# Minibinder mutations against a Leptospira PF08922 domain protein

Target, a PF08922 domain protein from Leptospira: MNSITIQFQATVWIYPGKGGWHFLTLPIKTSKEVRTILDKMPRSWGMVPVIAQIGVTNWNTSIFPEKNSIKYVLPLKADIRKKEKITVNQKIRVSITIQF

Starting binder: NELSEEEEYQQMLEELRQKGYPVDDSPKSRKKLREAFKKYRKAREKYGKTEIFKGAKSFSEFMKAAVKNKPDLTEEMMADVMMINLILFQ

Predicted complex (target, then binder):
């Protein structure tokens, strides 16, 4: 089993939809690194399982591709936002670990 | 004619084989595949008639619909879809 940890910063945004989701958009450089890893594991619906970390909190989640883009988004579920006091427009340092 | 539960499971396995997923009969693989299938069926029961998922006729179509419509998923929908994917690809 192999893993890679990728660190990035992104600003929290809210999708204006019924889900009320907060997202981070992975920068282009980070998104390209993920796509290079995915060339070795083409067996998903585009969702990439990751272990995410913000501050001291780790959680299992997935990053999702944006349609017609090389970028990925990371959803920020409500309990994680509460634990780390995350609000919209906040710039956050994030680590994701992908196992392949 | 509607598929039986077992026939739907076999359909899911075939879809996974077509995507290159290593489907085998080992106890470990069978347990994982059955767990994912059970979670998929429960998710379909909860959400299958929603606008997001109503057109999905198979496991693969259900998962594709979730990814396509990710910003509109509820937290419950998102969690269920991510858990199914995690079980399969952990």
């Amino acid at each position: 089993m192999n893993s890679i940890t990728i660190q990035f910063q992104a600003t929290v945004w809210i999708y204006p939809g019924k889900g009320g989701w907060h997202f981070l958009t992975l920068p282009i450089k980070t998104s390209k690194e993920v796509r290079t890893i995915l060339d070795k594991m083409p067996r998903s619906w585009g969702m990439v399982p990751v272990i995410a970390q913000i501050g001291v909190t780790n959680w299992n989640t997935s990053i999702f591709p944006e349609k017609n883009s090389i970028k990925y988004v990371l959803p920020l579920k409500a309990d994680i936002r509460k634990k780390e006091k995350i609000t919209v427009n906040q710039k956050i340092r994030v680590s994701i670990t992908i196992q392949f | 004619n509607e598929l039986s539960e077992e026939e739907e499971y076999q359909q899911m396995l075939e879809e996974l084989r077509q995507k290159g997923y290593p489907v085998d009969d080992s106890p470990k693989s069978r347990k994982k595949l059955r767990e994912a299938f059970k979670k998929y069926r429960k998710a379909r029961e909860k959400y299958g008639k929603t606008e997001i998922f109503k057109g999905a006729k198979s496991f693969s179509e259900f998962m594709k619909a979730a990814v396509k419509n990710k910003p509109d998923l509820t937290e419950e929908m998102m969690a269920d879809v991510m858990m199914i994917n995690l079980i399969l690809f952990q």

All structures and binding effects described here are computed, not measured.

## Step 1: K64->D and T74->S

The predicted effect of K64->D with T74->S is negative, so the starting binder remains the working design. Binder K64 lies against target W45, while T74 only grazes target W21. The variant cannot be placed reliably on the target, which leaves the cause open.

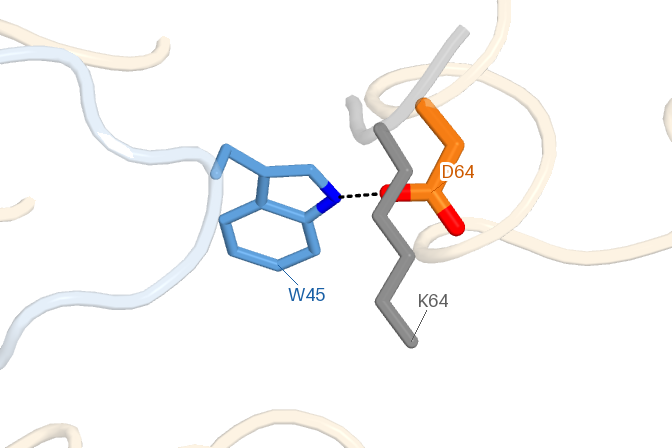
K64->D beside target W45, with the old side chain gray, the new one orange and the target blue. Dashes in these pictures mark polar contacts in a single prediction; the discussion ignores those that don't recur across predictions.

## Step 2: K70->P and L86->R

K70->P with L86->R comes out ahead in the prediction, and both enter the working design. The loop proline still touches target F64, though it gives up lysine's contacts with target V73 and P65. In helix 4, where leucine hardly reaches the target, arginine meets target N60 and hydrogen-bonds to the T61 backbone. Loop stiffening or the new bond could explain the gain.

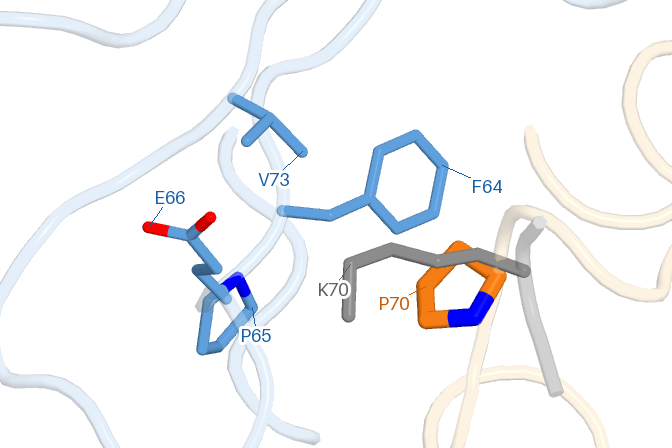
K70->P with target F64, P65, E66 and V73.

## Step 3: E75->K and M82->R

E75->K and M82->R together are expected to hurt badly and are dropped. Both positions keep their packing, and the new arginine hydrogen-bonds to target N60 and S62, but binder R86 loses its bond to target T61. Added positive charge near target K77 may outweigh the new bonds.

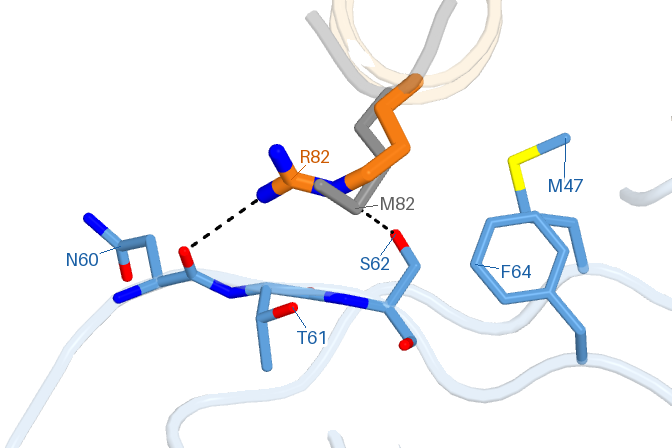
M82->R among target M47, N60, T61, S62 and F64.

## Step 4: M78->A and F89->N

Predicted affinity decreases with M78->A and F89->N, so neither is kept. Binder M78 spans target W21, F64 and P75, whereas alanine reaches only W21. Binder F89 rests on target R43 and S44, whereas asparagine makes only glancing contact. Both mutations probably leave less nonpolar surface buried.

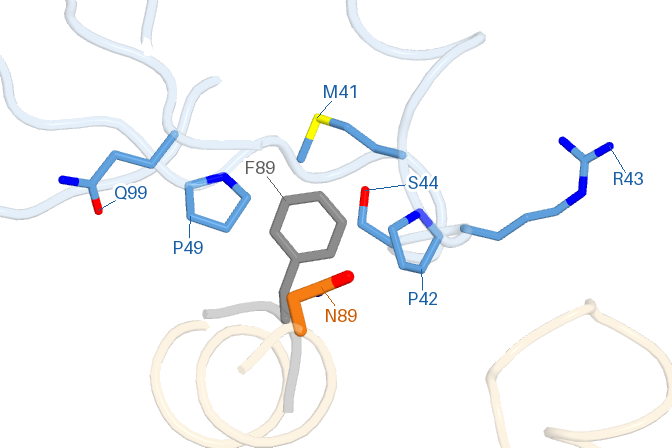
F89->N near target R43, S44 and P49.

## Step 5: P71->T and R86->L

P71->T with R86->L comes out behind in the prediction and is discarded. Threonine touches target Y15 and F23, as proline does. Leucine, however, loses arginine's hold on target N60 and T61. This suggests that binder R86 matters, although losing the rigid proline may also cost something.

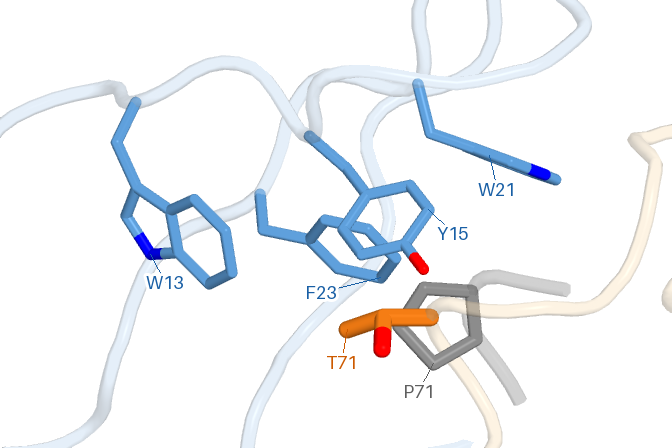
P71->T with target W13, Y15, W21 and F23.

## Step 6: V67->T and A79->D

V67->T and A79->D are expected to help as a pair, and both carry forward. Threonine, similar in size to valine, stays against target W45. Alanine has no lasting contact, while aspartate forms a salt bridge with target K77, and binder E75 now engages target K77 and A78. Charge pairing is a plausible cause, though this step does not isolate it.

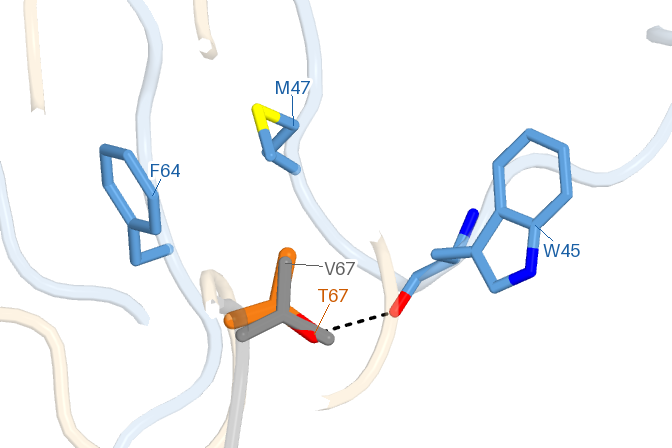
V67->T beside target W45, M47 and F64.

## Step 7: D79->W

With D79->W, predicted affinity decreases sharply, so aspartate stays. Tryptophan lies against target K77 but cannot form the salt bridge, and binder S60 also loses its hydrogen bonds to target W45. The lysine appears better served by an opposite charge than by a bulky ring.

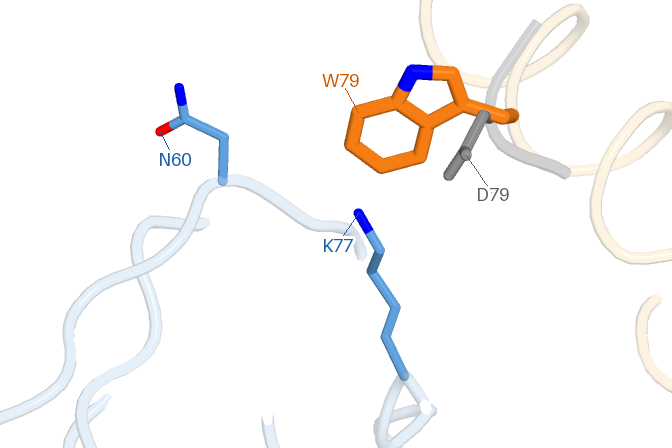
D79->W with target N60 and K77.

## Step 8: K64->V and L73->D

K64->V plus L73->D has a negative predicted effect, leaving the working design unchanged. Valine contacts target W45, which lysine only brushes here. Aspartate loses the backbone hydrogen bond that binder L73 makes to target W21, and binder S60 loses its backbone bond to target W45. A charge in place of leucine may shift the loop.

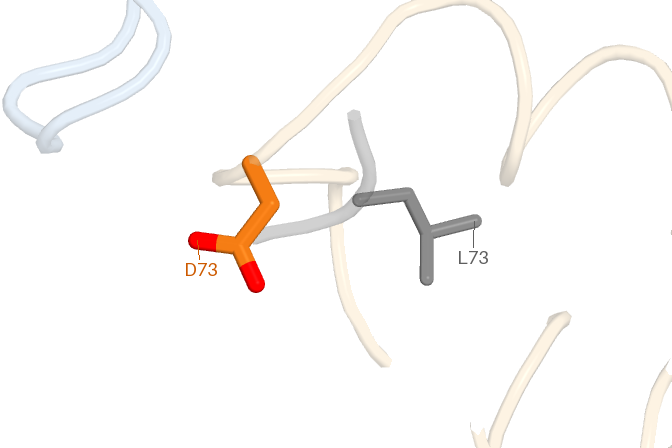
L73->D with the old binder laid onto the new pose and no target residue close enough to draw.

## Step 9: M82->Q

Predicted affinity increases with M82->Q, which joins the working design. Glutamine keeps methionine's contacts with target T61 and S62 and trades target F64 for M47. A neutral amide of similar length may suit these hydroxyl-bearing neighbors, although no new hydrogen bond appears to account for the gain.

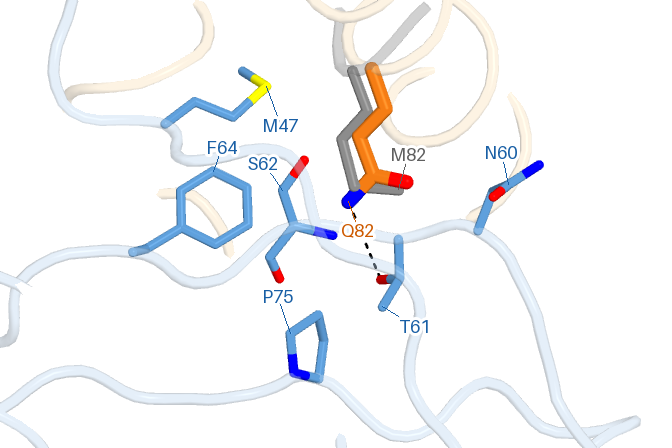
M82->Q among target M47, T61, S62 and F64.

## Step 10: S58->N

S58->N is about neutral in the prediction and is not adopted. Neither side chain makes lasting contact with the target from this loop. Binder Q82 loses touch with target M47, apparently at little cost.

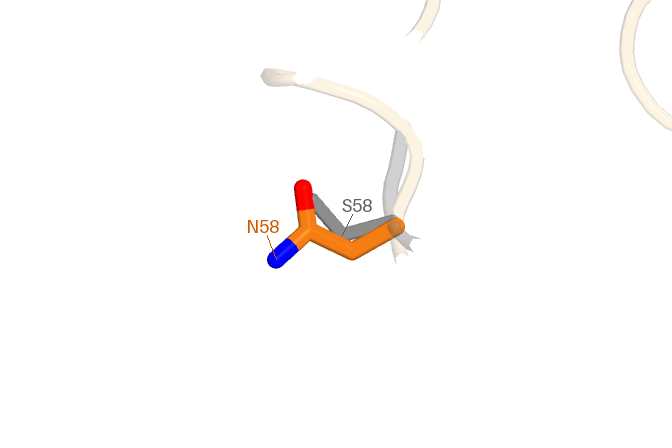
S58->N, with no target residue close enough to draw.

## Step 11: P71->L

P71->L is expected to hurt, so proline remains. Leucine keeps target Y15 and F23 and adds W13, but binder E75 lets go of target K77 and A78, and binder T67 loses its bond to the target W45 backbone. Since the threonine variant also keeps its local contacts yet falls behind, proline may matter for the loop's shape.

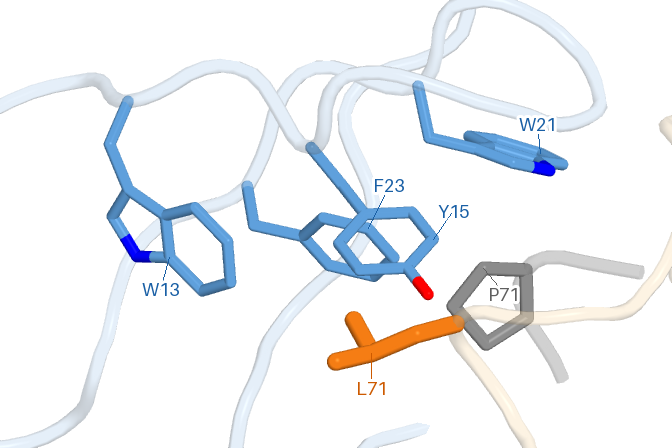
P71->L against target W13, Y15, W21 and F23.

## Step 12: V81->D and R86->L

V81->D with R86->L comes out far behind in the prediction and is dropped. In the working design, V81 covers target M47 and R86 bonds to the target T61 backbone. The variant has no reliable modelled placement, so it is only an inference that a charge beside methionine compounds the loss of arginine.

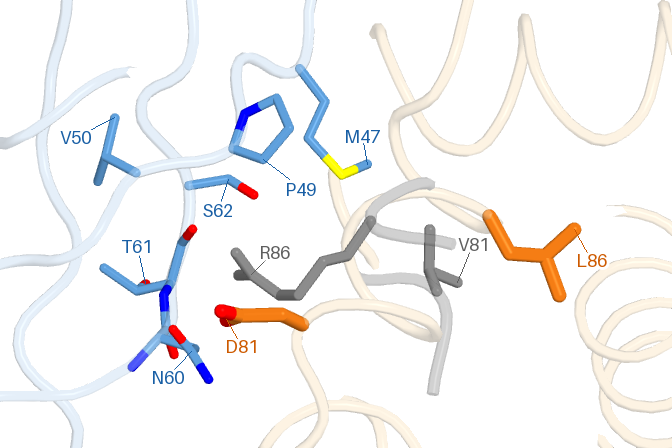
R86->L and V81->D, laid onto the earlier design's pose, near target M47, P49, N60 and T61.

## Step 13: E75->I and D79->Q

The predicted effect of E75->I with D79->Q is strongly negative, and both acids stay. Isoleucine retains target W21 but loses glutamate's contact with target K77 and its bond to the A78 backbone. Glutamine offers no stable replacement for the salt bridge. Together with steps 3 and 7, this suggests that the K77 region favors acidic partners.

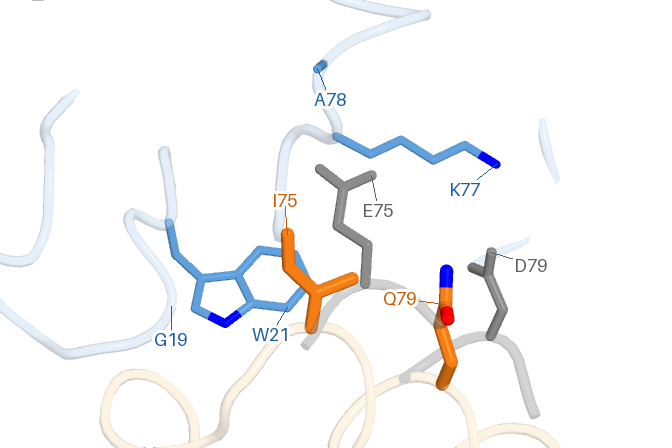
E75->I and D79->Q with target G19, W21, K77 and A78.

## Step 14: K39->L and K64->D

K39->L and K64->D together decrease predicted affinity and are left out. Binder position 39 has no lasting target contact either way. At binder position 64, a hydrogen bond to target W45 replaces packing. Lysine's long chain may suit the indole ring better, though neither test of this aspartate isolates it.

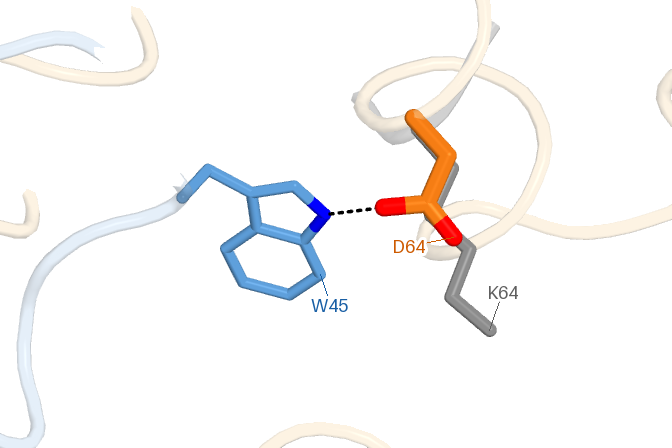
K64->D next to target W45.

## Step 15: Y21->F and F89->W

Y21->F with F89->W comes out roughly level in the prediction, and the working design stands. Phenylalanine settles against target W45, which tyrosine only skims. Tryptophan leaves target S44 and W45 for the nonpolar L38, M41, V48 and P49. Losses elsewhere, including binder T67's bond to target W45, may offset the new packing.

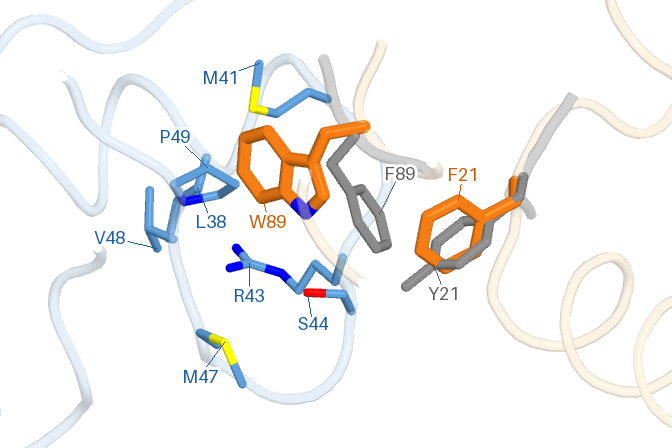
F89->W and Y21->F with target L38, M41, S44, V48 and P49.

## Step 16: G20->I and Y21->R

G20->I and Y21->R are jointly expected to hurt and are not kept. The original residues make only light contact, whereas isoleucine meets target R43 and W45 and arginine meets target P42. Binder L16 and K19, however, both lose target W45, so the new contacts may displace more useful ones.

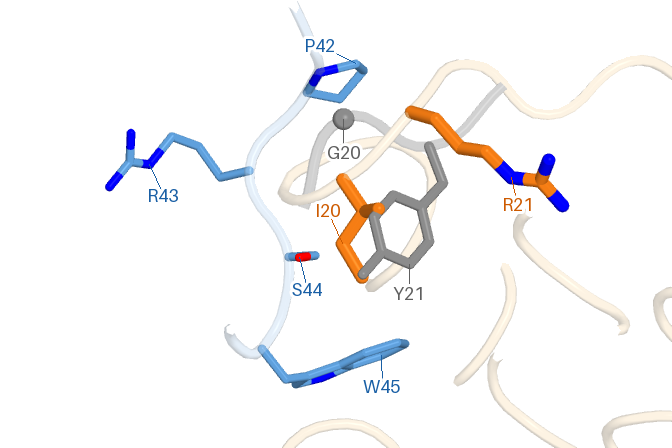
G20->I and Y21->R beside target P42, R43, S44 and W45.

## Step 17: T67->K and R86->W

Predicted affinity decreases steeply with T67->K and R86->W, and neither carries forward. Lysine touches target W45 and G46 but lacks threonine's bond to the W45 backbone. Tryptophan spreads over target P49, V50, I51 and N60 without arginine's bond to target T61. The extra packing seems unable to replace these hydrogen bonds.

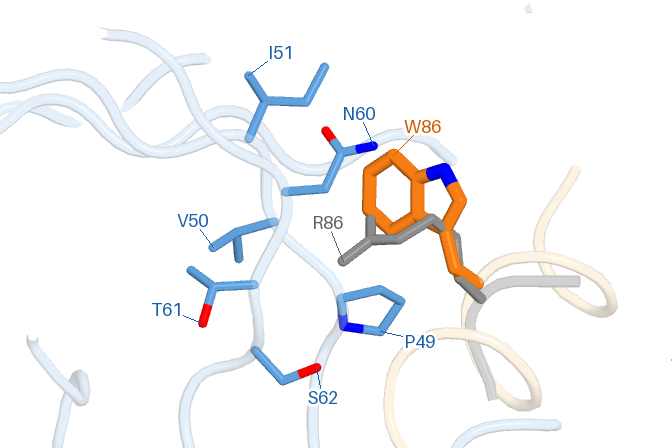
R86->W with target P49, V50, I51, N60 and T61.

## The resulting design: V67->T, K70->P, A79->D, M82->Q and L86->R

The best design overall is the working design from step 9, which comes out far ahead of the start in the prediction and has a confidently modelled interface.

Final binder: NELSEEEEYQQMLEELRQKGYPVDDSPKSRKKLREAFKKYRKAREKYGKTEIFKGAKSFSEFMKAATKNPPDLTEEMMDDVQMINRILFQ

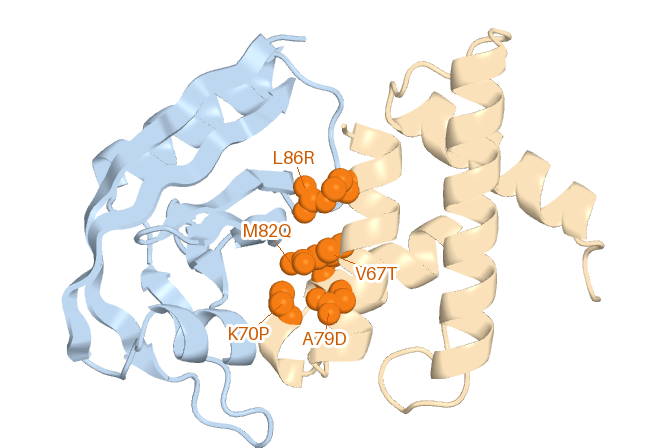
The final complex, with the target pale blue, the binder pale orange and side chains that differ from the start as orange spheres.

## What this target wants from a binder

The predictions favor surrounding target W45 with nonpolar surface from binder L16, K19, F59, M63 and K64, plus hydrogen bonds from the small polar S60 and T67. In the following binder loop, prolines at 70 and 71 meet target aromatic rings, and the L73 backbone bonds to target W21.

Along binder helix 4, they favor acids at 75 and 79 facing target K77, hydrophobic side chains at 78 and 81 covering target W21, F64 and M47, neutral glutamine at 82, arginine at 86 reaching the target T61 backbone, and an aromatic ring at 89. Several of these preferences rest on paired mutations.

They disfavor removing those acids, replacing binder P71 or R86, shrinking the hydrophobic side chains, and placing aspartate at binder 64, 73 or 81. Added bulk that costs an existing salt bridge or backbone hydrogen bond is not expected to help.